# Mutating an antibody Fv against a phosphotyrosine protein phosphatase I domain-containing protein

Target, from the Microgenomates group: MRMESGHEAEDFRKKSVLAVCWAGTDRSQYIAEELNRRNYFATSAGVLKNNNHAVSNYVTPADLSNVGIVVFASIHERNVFCKDEKLKAIVKKNGIEVRVLNITESDKDRAHNYGKVEELKAEISKQLDCIGLKDLTNQ

Starting Fv, numbered sequentially along each chain: VH: EVQLVESGGGLVQPGGSLRLSCAASGFSIRSAFMHWVRQAPGKGLEWVASITPAGSNTYYADSVKGRFTISADTSKNTAYLQMNSLRAEDTAVYYCARSGAPLYFDYWGQGTLVTVSS VL: DIQMTQSPSSLSASVGDRVTITCRASQSISSSLAWYQQKPGKAPKLLIYSGSKLQSGVPSRFSGSRSGTDFTLTISSLQPEDFATYYCQQNRSFPFTFGQGTKVEIK

Backbone model:
């Protein structure tokens, strides 16, 4: 019988996060960067299967392996993600927590067009607090 | 096509320094973890260091902590390993690798040889 | 630190043979284990992630399984291109640790 369960090596899954936006190139990268600053282990992906770039950022089953949380930039990405029955089943099977921000593609476009990316990142930080993904640095 | 190309290896005396580079293409290092893994001649694989996307946090094996520094320059899409106070036991092929949040090393560079010898 | 003990250290086999390689973790790692293939002079290549999931582009003759802290890589019908050294690796916690490797040679 194991008497002291909390002494094992740190479980990365509890702090491992996949951030997901449309193309996987902007909003989800900003979300992942902020989560990493908060001492999570985060990467980014997209729900756009067919982009014209040399490398697809489309979310794969491997991206969902051993993560505990998926954060969608907005409800639209969550809804597109959930149409993929294989990915949806993995989330359910692995007990992955789903969190949804309200950072839209229009918000990103405006920030880029007007040089206000730092304001967008500040809004991301505020919304991460609101959904309970608090800064882990000072625990 | 994802590629990782290491450079900067060579012969160096004990106590010397060397900086390794890992130039990435086909993906942005802002979206991935970057890692260094080494392999001494005729030996197995040893993890050396890891860096989060955009460089927020770094992690090191105890054998290199305080002597090696992993870093990233996202504008050049390149990761680095600064190696100081080198020892003979640091002699190895150094591989650069990347991963996602699940931390499986899905792409590796070709490796660069570091030889530490008098 | 989590130690990974891999066996056997080497084996000889013929094309068409079923090959089994095992890896034991010194403590629970759940399914946080990968298998890599390395050919001489080349970088390792990811074969299996999450204990049993096949990486894209890897032939279906490779499979991985888990029983507690024991993990098994199986090659159902060995091919000439499979002669290589195989490593397991845990990614449950830092420091990431590898097994010692298993060299698979042609008989």
């Amino acid at each position: 019988m194991r008497m002291e369960s909390g002494h094992e090596a740190e479980d990365f899954r509890k702090k491992s996060v996949l951030a997901v936006c449309w193309a996987g190139t902007d909003r989800s990268q900003y979300i992942a960067e902020e989560l990493n600053r908060r001492n999570y282990f985060a990467t980014s992906a997209g729900v756009l299967k067919n982009n014209n770039h040399a490398v697809s950022n489309y979310v794969t089953p491997a991206d969902l392996s051993n993560v505990g949380i998926v954060v969608f930039a907005s409800i639209h990405e969550r809804n597109v993600f959930c149409k993929d029955e294989k990915l949806k089943a993995i989330v359910k099977k692995n007990g992955i927590e789903v969190r949804v921000l309200n950072i839209t593609e229009s918000d990103k476009d405006r920030a880029h067009n007007y040089g206000k990316v730092e304001e967008l990142k500040a809004e991301i930080s505020k919304q991460l607090d609101c959904i309970g993904l608090k800064d882990l640095t000072n625990q | 096509e994802v590629q990782l190309v290491e450079s900067g290896g060579g012969l160096v005396q004990p106590g010397g320094s060397l900086r390794l580079s890992c130039a990435a293409s086909g993906f942005s290092i802002r979206s991935a973890f970057m890692h260094w893994v080494r392999q001494a001649p005729g030996k197995g694989l040893e993890w050396v260091a890891s860096i989060t996307p955009a460089g927020s946090n770094t992690y090191y094996a105890d054998s290199v902590k305080g002597r090696f520094t992993i870093s990233a320059d996202t504008s050049k899409n390149t990761a680095y390993l600064q190696m100081n106070s080198l020892r003979a036991e640091d002699t190895a092929v150094y591989y650069c690798a990347r991963s996602g949040a699940p931390l499986y090393f899905d792409y590796w560079g070709q490796g660069t040889l570091v030889t530490v010898s008098s | 630190d989590i130690q990974m003990t891999q066996s056997p250290s080497s084996l000889s086999a013929s094309v068409g043979d079923r090959v089994t390689i095992t890896c034991r973790a010194s403590q629970s790692i759940s399914s946080s284990l990968a298998w890599y293939q390395q050919k001489p002079g080349k970088a390792p290549k990811l074969l299996i992630y999450s204990g049993s999931k096949l990486q894209s582009g890897v032939p279906s003759r490779f499979s991985g399984s888990r029983s507690g802290t024991d993990f098994t890589l199986t090659i159902s019908s060995l091919q000439p291109e499979d002669f290589a050294t195989y490593y397991c690796q845990q990614n449950r916690s830092f420091p990431f640790t590898f097994g010692q490797g298993t060299k698979v040679e042609i008989k």

All structures and binding effects here, however plausible, are computed rather than measured.

## 1. Heavy-chain positions 30 and 99

The first candidate puts phenylalanine in place of heavy-chain Arg30 and lysine in place of heavy-chain Ser99. Arg30 hydrogen-bonds to target Gln29 and forms a salt bridge with Glu33, while Ser99 makes no lasting contact.

Next to the starting sequence, this variant is predicted to bind worse, and it is dropped. It cannot be placed reliably on the target. Phenylalanine can reproduce neither polar interaction, but the lysine may also contribute.

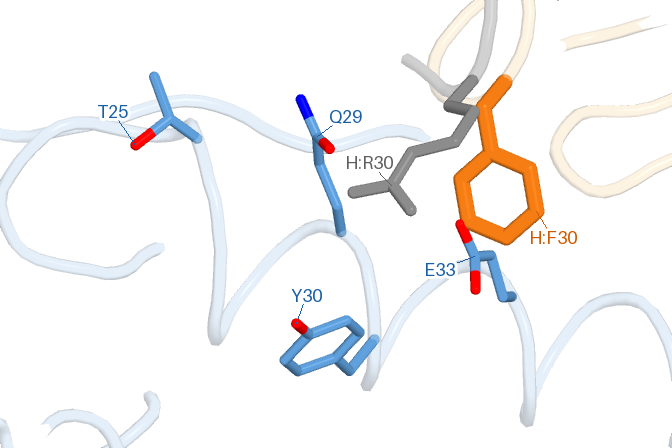
Phenylalanine (orange) in place of heavy-chain Arg30 (gray), overlaid on the earlier pose, with target Gln29 and Glu33 (blue). Here and below, any dashes link polar atoms that lie close in one sampled model; the text goes by what most predictions agree on, which may be fewer bonds.

## 2. Heavy-chain positions 54 and 100

Glycine replaces heavy-chain Ala54, which rests against target Glu33, and arginine replaces heavy-chain Gly100, which grazes target Thr43.

In prediction this pair outperforms the starting sequence, and it becomes the parent sequence. Gly54 hardly reaches Glu33, but Arg100 hydrogen-bonds to target Asn57 and forms a salt bridge with Asp63. The new charge pairing is a likely source of the gain, though neither mutation is tested alone.

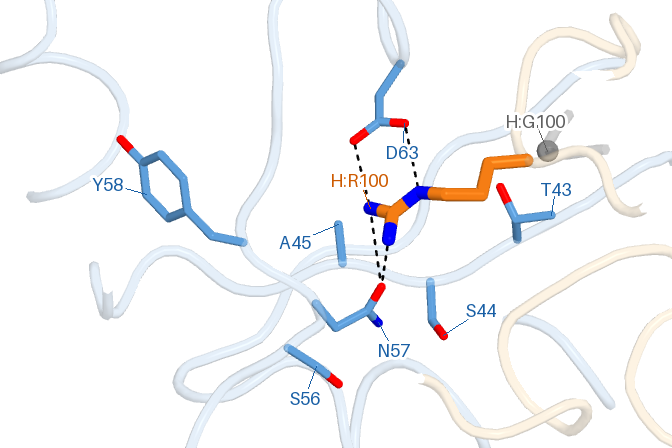
Arginine in place of heavy-chain Gly100, with target Thr43, Asn57 and Asp63.

## 3. Heavy-chain position 102

This candidate has glycine in place of heavy-chain Pro102, which lies against target Asp63 and Asn66.

The mutation improves predicted binding and is kept. Glycine makes only glancing contact with those residues, and heavy-chain Ala101 leaves target Thr43, but heavy-chain Asn57 gains a hydrogen bond to the backbone of target Asn36. Removing the rigid proline ring may let CDR-H3 settle more comfortably.

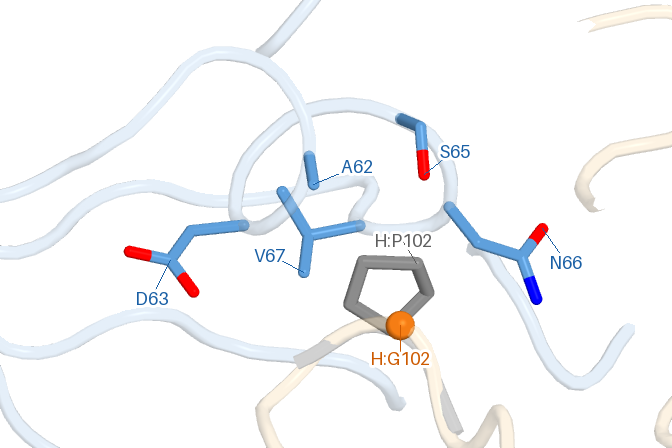
Glycine in place of heavy-chain Pro102, with target Asp63 and Asn66.

## 4. Heavy-chain positions 52 and 103, light-chain position 32

Serine replaces heavy-chain Thr52, methionine replaces heavy-chain Leu103, and tryptophan replaces light-chain Ser32. The old residues touch target Asn36, Phe12 and, faintly, Asn66, respectively.

The modelled interface binds better, and all three mutations are carried forward. Ser52 still meets Asn36, and Met103 lies against target Phe41. Trp32 covers target Phe12, Arg13 and Asn66, hydrogen-bonding to the last. Heavy-chain Arg100 also gains a bond to the backbone of target Tyr58. The large ring plausibly fills space that serine left empty, but its share of the gain is unknown.

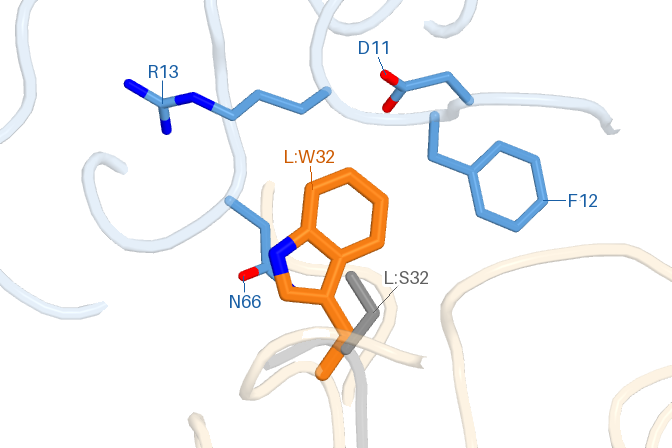
Tryptophan in place of light-chain Ser32, with target Phe12, Arg13 and Asn66.

## 5. Heavy-chain position 33, light-chain position 53

Tyrosine replaces heavy-chain Phe33, which packs against target Phe41 and Thr43. Serine replaces light-chain Lys53, which sits near the like charge of target Lys93.

This variant is expected to bind about as well as the parent sequence, which stays. Tyr33 preserves the packing, and Ser53 has no steady partner. The lysines may repel only weakly, as exposed charges often do.

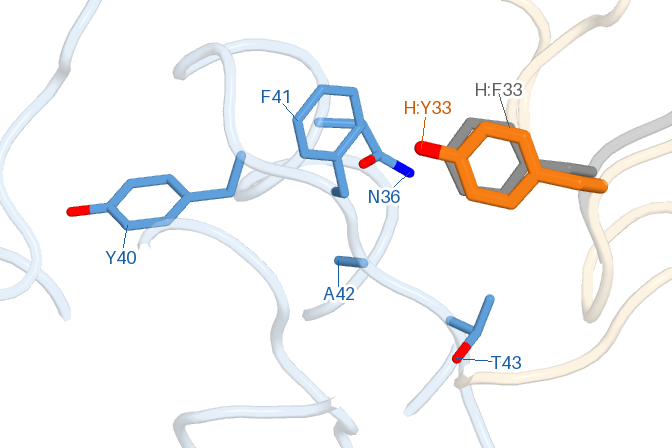
Tyrosine in place of heavy-chain Phe33, with target Phe41 and Thr43.

## 6. Heavy-chain position 59

Here phenylalanine stands in place of heavy-chain Tyr59, whose ring meets target Phe41.

The candidate roughly matches the parent sequence in prediction and is not adopted. Phe59 keeps the contact, suggesting that the ring matters more than the hydroxyl.

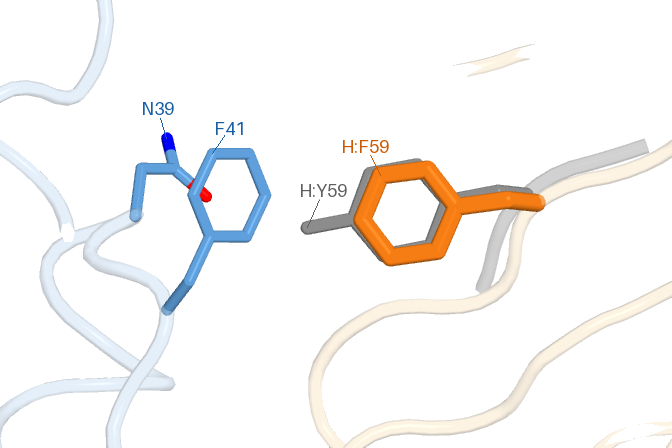
Phenylalanine in place of heavy-chain Tyr59, with target Asn39 and Phe41.

## 7. Heavy-chain positions 33 and 104, light-chain position 51

Tyrosine in place of heavy-chain Phe33 returns, with glutamine in place of heavy-chain Tyr104 and alanine in place of light-chain Gly51. Tyr104 hydrogen-bonds to target Ser65 and Asn66, while Gly51 has no regular contact.

The combination weakens predicted binding and is discarded. Tyr33 adds a hydrogen bond to target Asn36 and Ala51 stays clear, but Gln104 merely brushes target Ala62 and Ser65. Heavy-chain Arg100 also loses its bond to target Tyr58. These lost hydrogen bonds may be costly in this background.

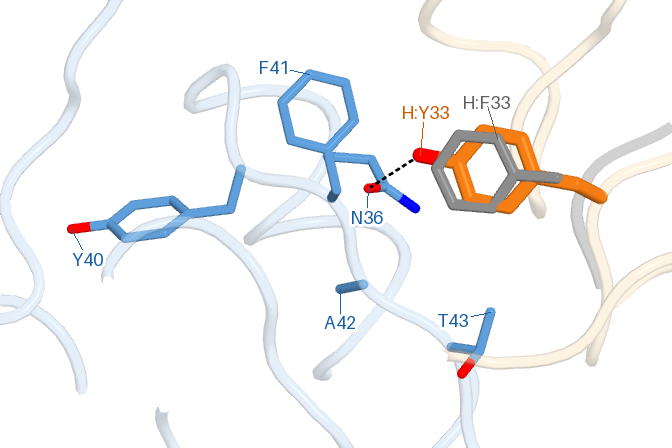
Tyrosine in place of heavy-chain Phe33, with target Asn36, Phe41 and Thr43.

## 8. Heavy-chain position 33, light-chain position 51

This candidate has only tyrosine in place of heavy-chain Phe33, beside target Phe41 and Thr43, and alanine in place of the non-contacting light-chain Gly51.

The computed interface binds much as before, so the parent sequence stands. Tyr33 packs against Thr43 alone, and Ala51 again finds no partner. Since candidate 7 differs only by Gln104, that mutation appears responsible for the decline there.

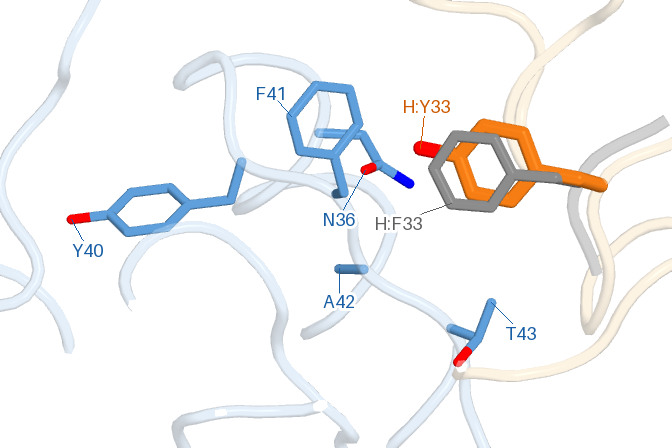
Tyrosine in place of heavy-chain Phe33, with target Phe41 and Thr43.

## 9. Heavy-chain positions 54, 56 and 102

In the heavy chain, alanine replaces Gly54, glycine replaces Ser56, and arginine replaces Gly102. Gly54 skims target Glu33, Ser56 rests on target Asn36 and Arg37, and the Gly102 backbone hydrogen-bonds to target Asn66.

Next to the parent sequence, the variant is predicted to bind far worse and is dropped. Ala54 packs against Glu33, Gly56 loses contact, and Arg102 leans on Asn66 without the hydrogen bond. The Fv shifts, breaking the salt bridge from heavy-chain Arg30 to Glu33. Crowding at position 102 would fit the earlier preference for glycine, although the other mutations may contribute.

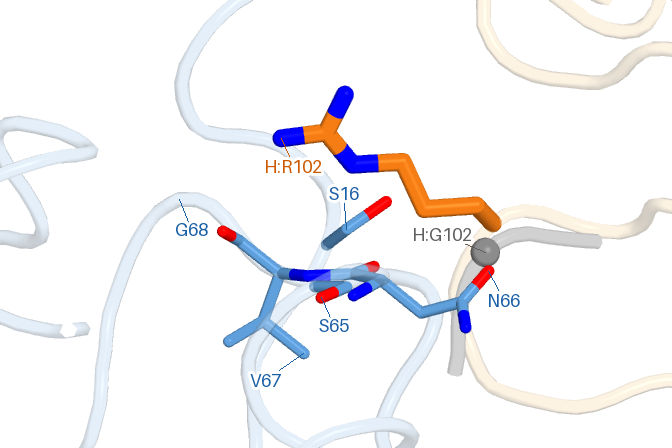
Arginine in place of heavy-chain Gly102, with the old binder overlaid on the new pose, beside target Ser65, Asn66 and Val67.

## 10. Heavy-chain positions 30 and 52

Glutamine replaces heavy-chain Arg30, the partner of target Gln29 and Glu33, and asparagine replaces heavy-chain Ser52, which touches target Asn36.

The pair underperforms the parent sequence in prediction and is set aside. Asn52 keeps its contact, but Gln30 only packs against Gln29. Neighbouring heavy-chain Ser31 loses its hydrogen bonds to target Gln29, Ser44 and Asn57. The salt bridge may therefore help hold CDR-H1 in position.

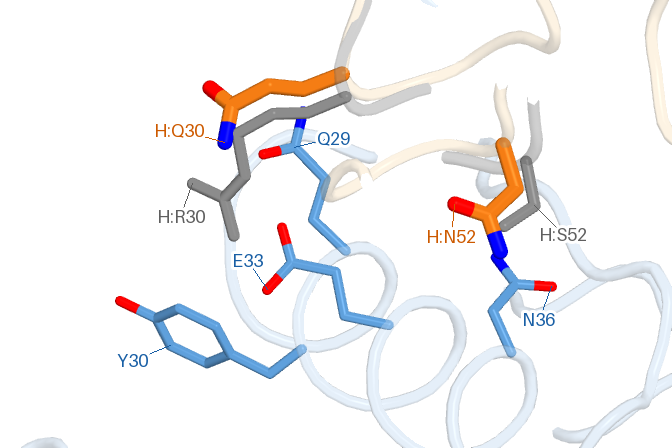
Glutamine and asparagine in place of heavy-chain Arg30 and Ser52, with target Gln29, Glu33 and Asn36.

## 11. Heavy-chain positions 32 and 100, light-chain position 91

Asparagine replaces heavy-chain Ala32, isoleucine replaces heavy-chain Arg100, and tyrosine replaces light-chain Asn91. Ala32 grazes target Thr43, Arg100 bonds to target Asn57, Tyr58 and Asp63, and Asn91 lightly touches target Phe12 and Asn66.

These mutations greatly weaken predicted binding and are not kept. No dependable pose emerges. Isoleucine cannot supply arginine's charge or hydrogen bonds, and the other two enlargements could crowd the interface.

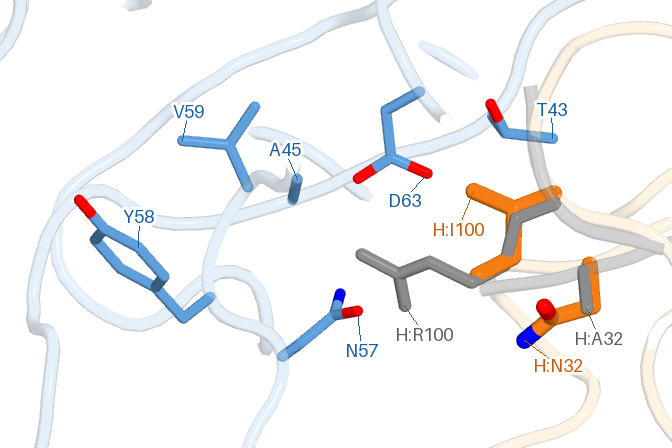
Isoleucine and asparagine in place of heavy-chain Arg100 and Ala32, overlaid on the earlier pose, with target Thr43, Asn57, Tyr58 and Asp63.

## 12. Heavy-chain positions 30 and 56, light-chain position 50

Asparagines replace heavy-chain Arg30, at target Gln29 and Glu33, and heavy-chain Ser56, at target Asn36 and Arg37. Aspartate replaces light-chain Ser50, which skims target Ser65 and Asn66.

The modelled interface binds worse, leaving the parent sequence unchanged. Both asparagines hydrogen-bond to Glu33, Asn56 through the target backbone, and Asp50 packs against Ser65. Yet the salt bridge is gone, and heavy-chain Ser31 again loses its hydrogen bonds. A short neutral amide seems a poor substitute for Arg30, though the mutation is not isolated.

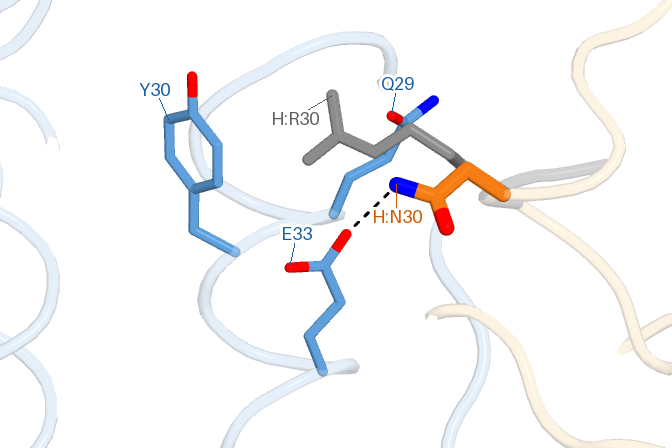
Asparagine in place of heavy-chain Arg30, with target Gln29 and Glu33.

## 13. Heavy-chain position 100

The sole mutation is lysine in place of heavy-chain Arg100, which engages target Asn57, Tyr58 and Asp63.

Next to the parent sequence, this variant is expected to bind worse, so arginine stays. Lysine retains the salt bridge to Asp63 but loses the hydrogen bonds to Asn57 and the Tyr58 backbone. Charge alone appears insufficient: arginine's broad guanidinium group can serve several partners at once.

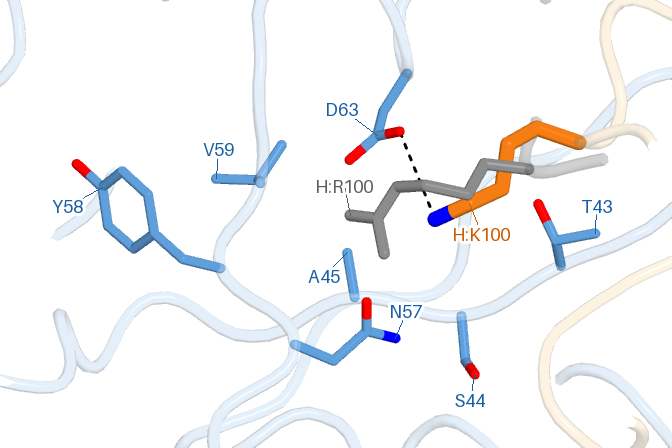
Lysine in place of heavy-chain Arg100, with target Asn57, Tyr58 and Asp63.

## 14. Heavy-chain positions 33 and 99

Tyrosine again replaces heavy-chain Phe33, against target Phe41 and Thr43, and threonine replaces heavy-chain Ser99, which has no stable target contact.

In prediction the pair outperforms the parent sequence and succeeds it. Tyr33 packs as phenylalanine did, and Thr99 stays off the target. The backbone of light-chain Asn91 gains a hydrogen bond to target Asn66, while heavy-chain Tyr104 loses its own. As Tyr33 brought no gain in earlier combinations, threonine may be shaping CDR-H3, but the contacts do not settle the cause.

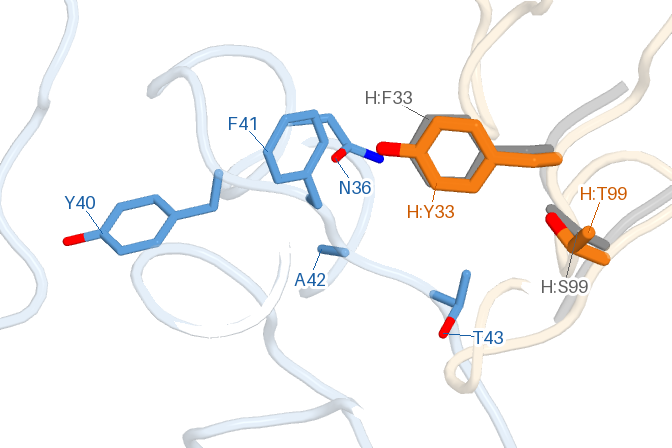
Tyrosine in place of heavy-chain Phe33, from the candidate also bearing threonine in place of heavy-chain Ser99, with target Phe41 and Thr43.

## 15. Heavy-chain position 104, light-chain positions 32 and 51

Glutamine replaces heavy-chain Tyr104, now bonded only to target Ser65. Phenylalanine replaces light-chain Trp32, which covers target Arg13 and hydrogen-bonds to Asn66, and alanine replaces the non-contacting light-chain Gly51.

The combination improves predicted binding and is kept. Phe32 retains the packing without the hydrogen bond, Gln104 just brushes target Ala62 and Ser65, and Ala51 remains clear. These contacts do not explain the gain. Position 104 may be cheaper to change than in candidate 7 because its bond to Asn66 is already gone.

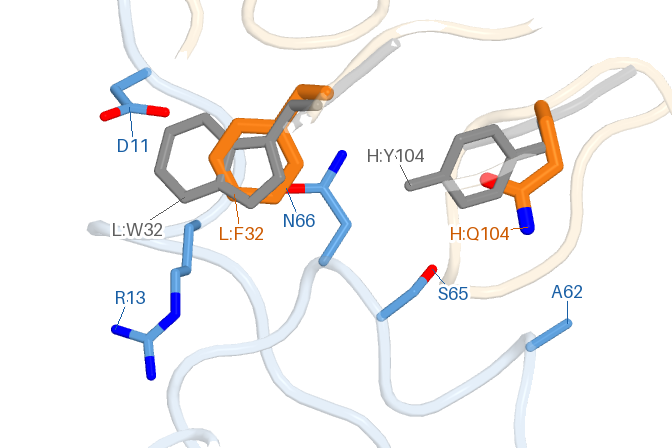
Phenylalanine in place of light-chain Trp32 and glutamine in place of heavy-chain Tyr104, with target Arg13, Ala62, Ser65 and Asn66.

## The final design and what the target favors

Candidate 15 is the best overall, with a confidently modelled interface and far better predicted binding than the starting Fv.

Final sequence: VH: EVQLVESGGGLVQPGGSLRLSCAASGFSIRSAYMHWVRQAPGKGLEWVASISPGGSNTYYADSVKGRFTISADTSKNTAYLQMNSLRAEDTAVYYCARTRAGMQFDYWGQGTLVTVSS VL: DIQMTQSPSSLSASVGDRVTITCRASQSISSFLAWYQQKPGKAPKLLIYSASKLQSGVPSRFSGSRSGTDFTLTISSLQPEDFATYYCQQNRSFPFTFGQGTKVEIK

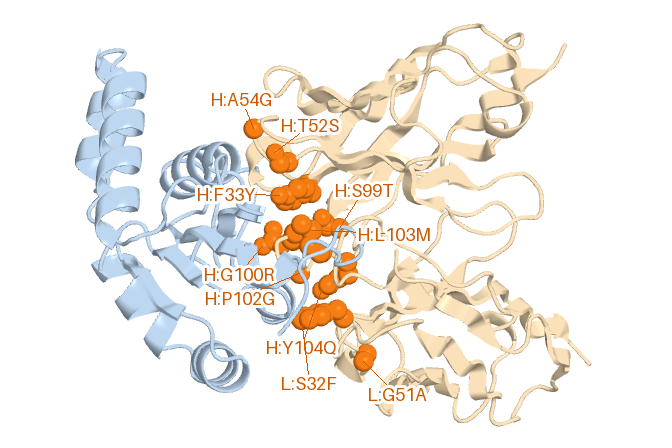
The final complex, with the target pale blue, the Fv pale orange and side chains that differ from the start as orange spheres.

The predictions favor arginine at heavy-chain positions 30 and 100, pairing with target Glu33 and Asp63 while hydrogen-bonding to nearby residues. They favor glycine at heavy-chain 102, whose backbone bonds to target Asn66, and an aromatic ring at light-chain 32 over target Arg13 and Asn66.

Target Phe12 and Phe41 form a hydrophobic patch, met by heavy-chain Tyr33, Tyr59 and Met103 and light-chain Phe94 and Phe96. Either phenylalanine or tyrosine seems to serve at heavy-chain 33 and 59. Small residues at heavy-chain 52, 54 and 56 appear to suit the target helix bearing Glu33, Asn36 and Arg37.

The predictions discourage replacing either arginine, even with lysine at position 100, and placing proline or a bulky side chain at heavy-chain 102. Changes at heavy-chain 104 depend on their background and are best judged afresh in each parent sequence.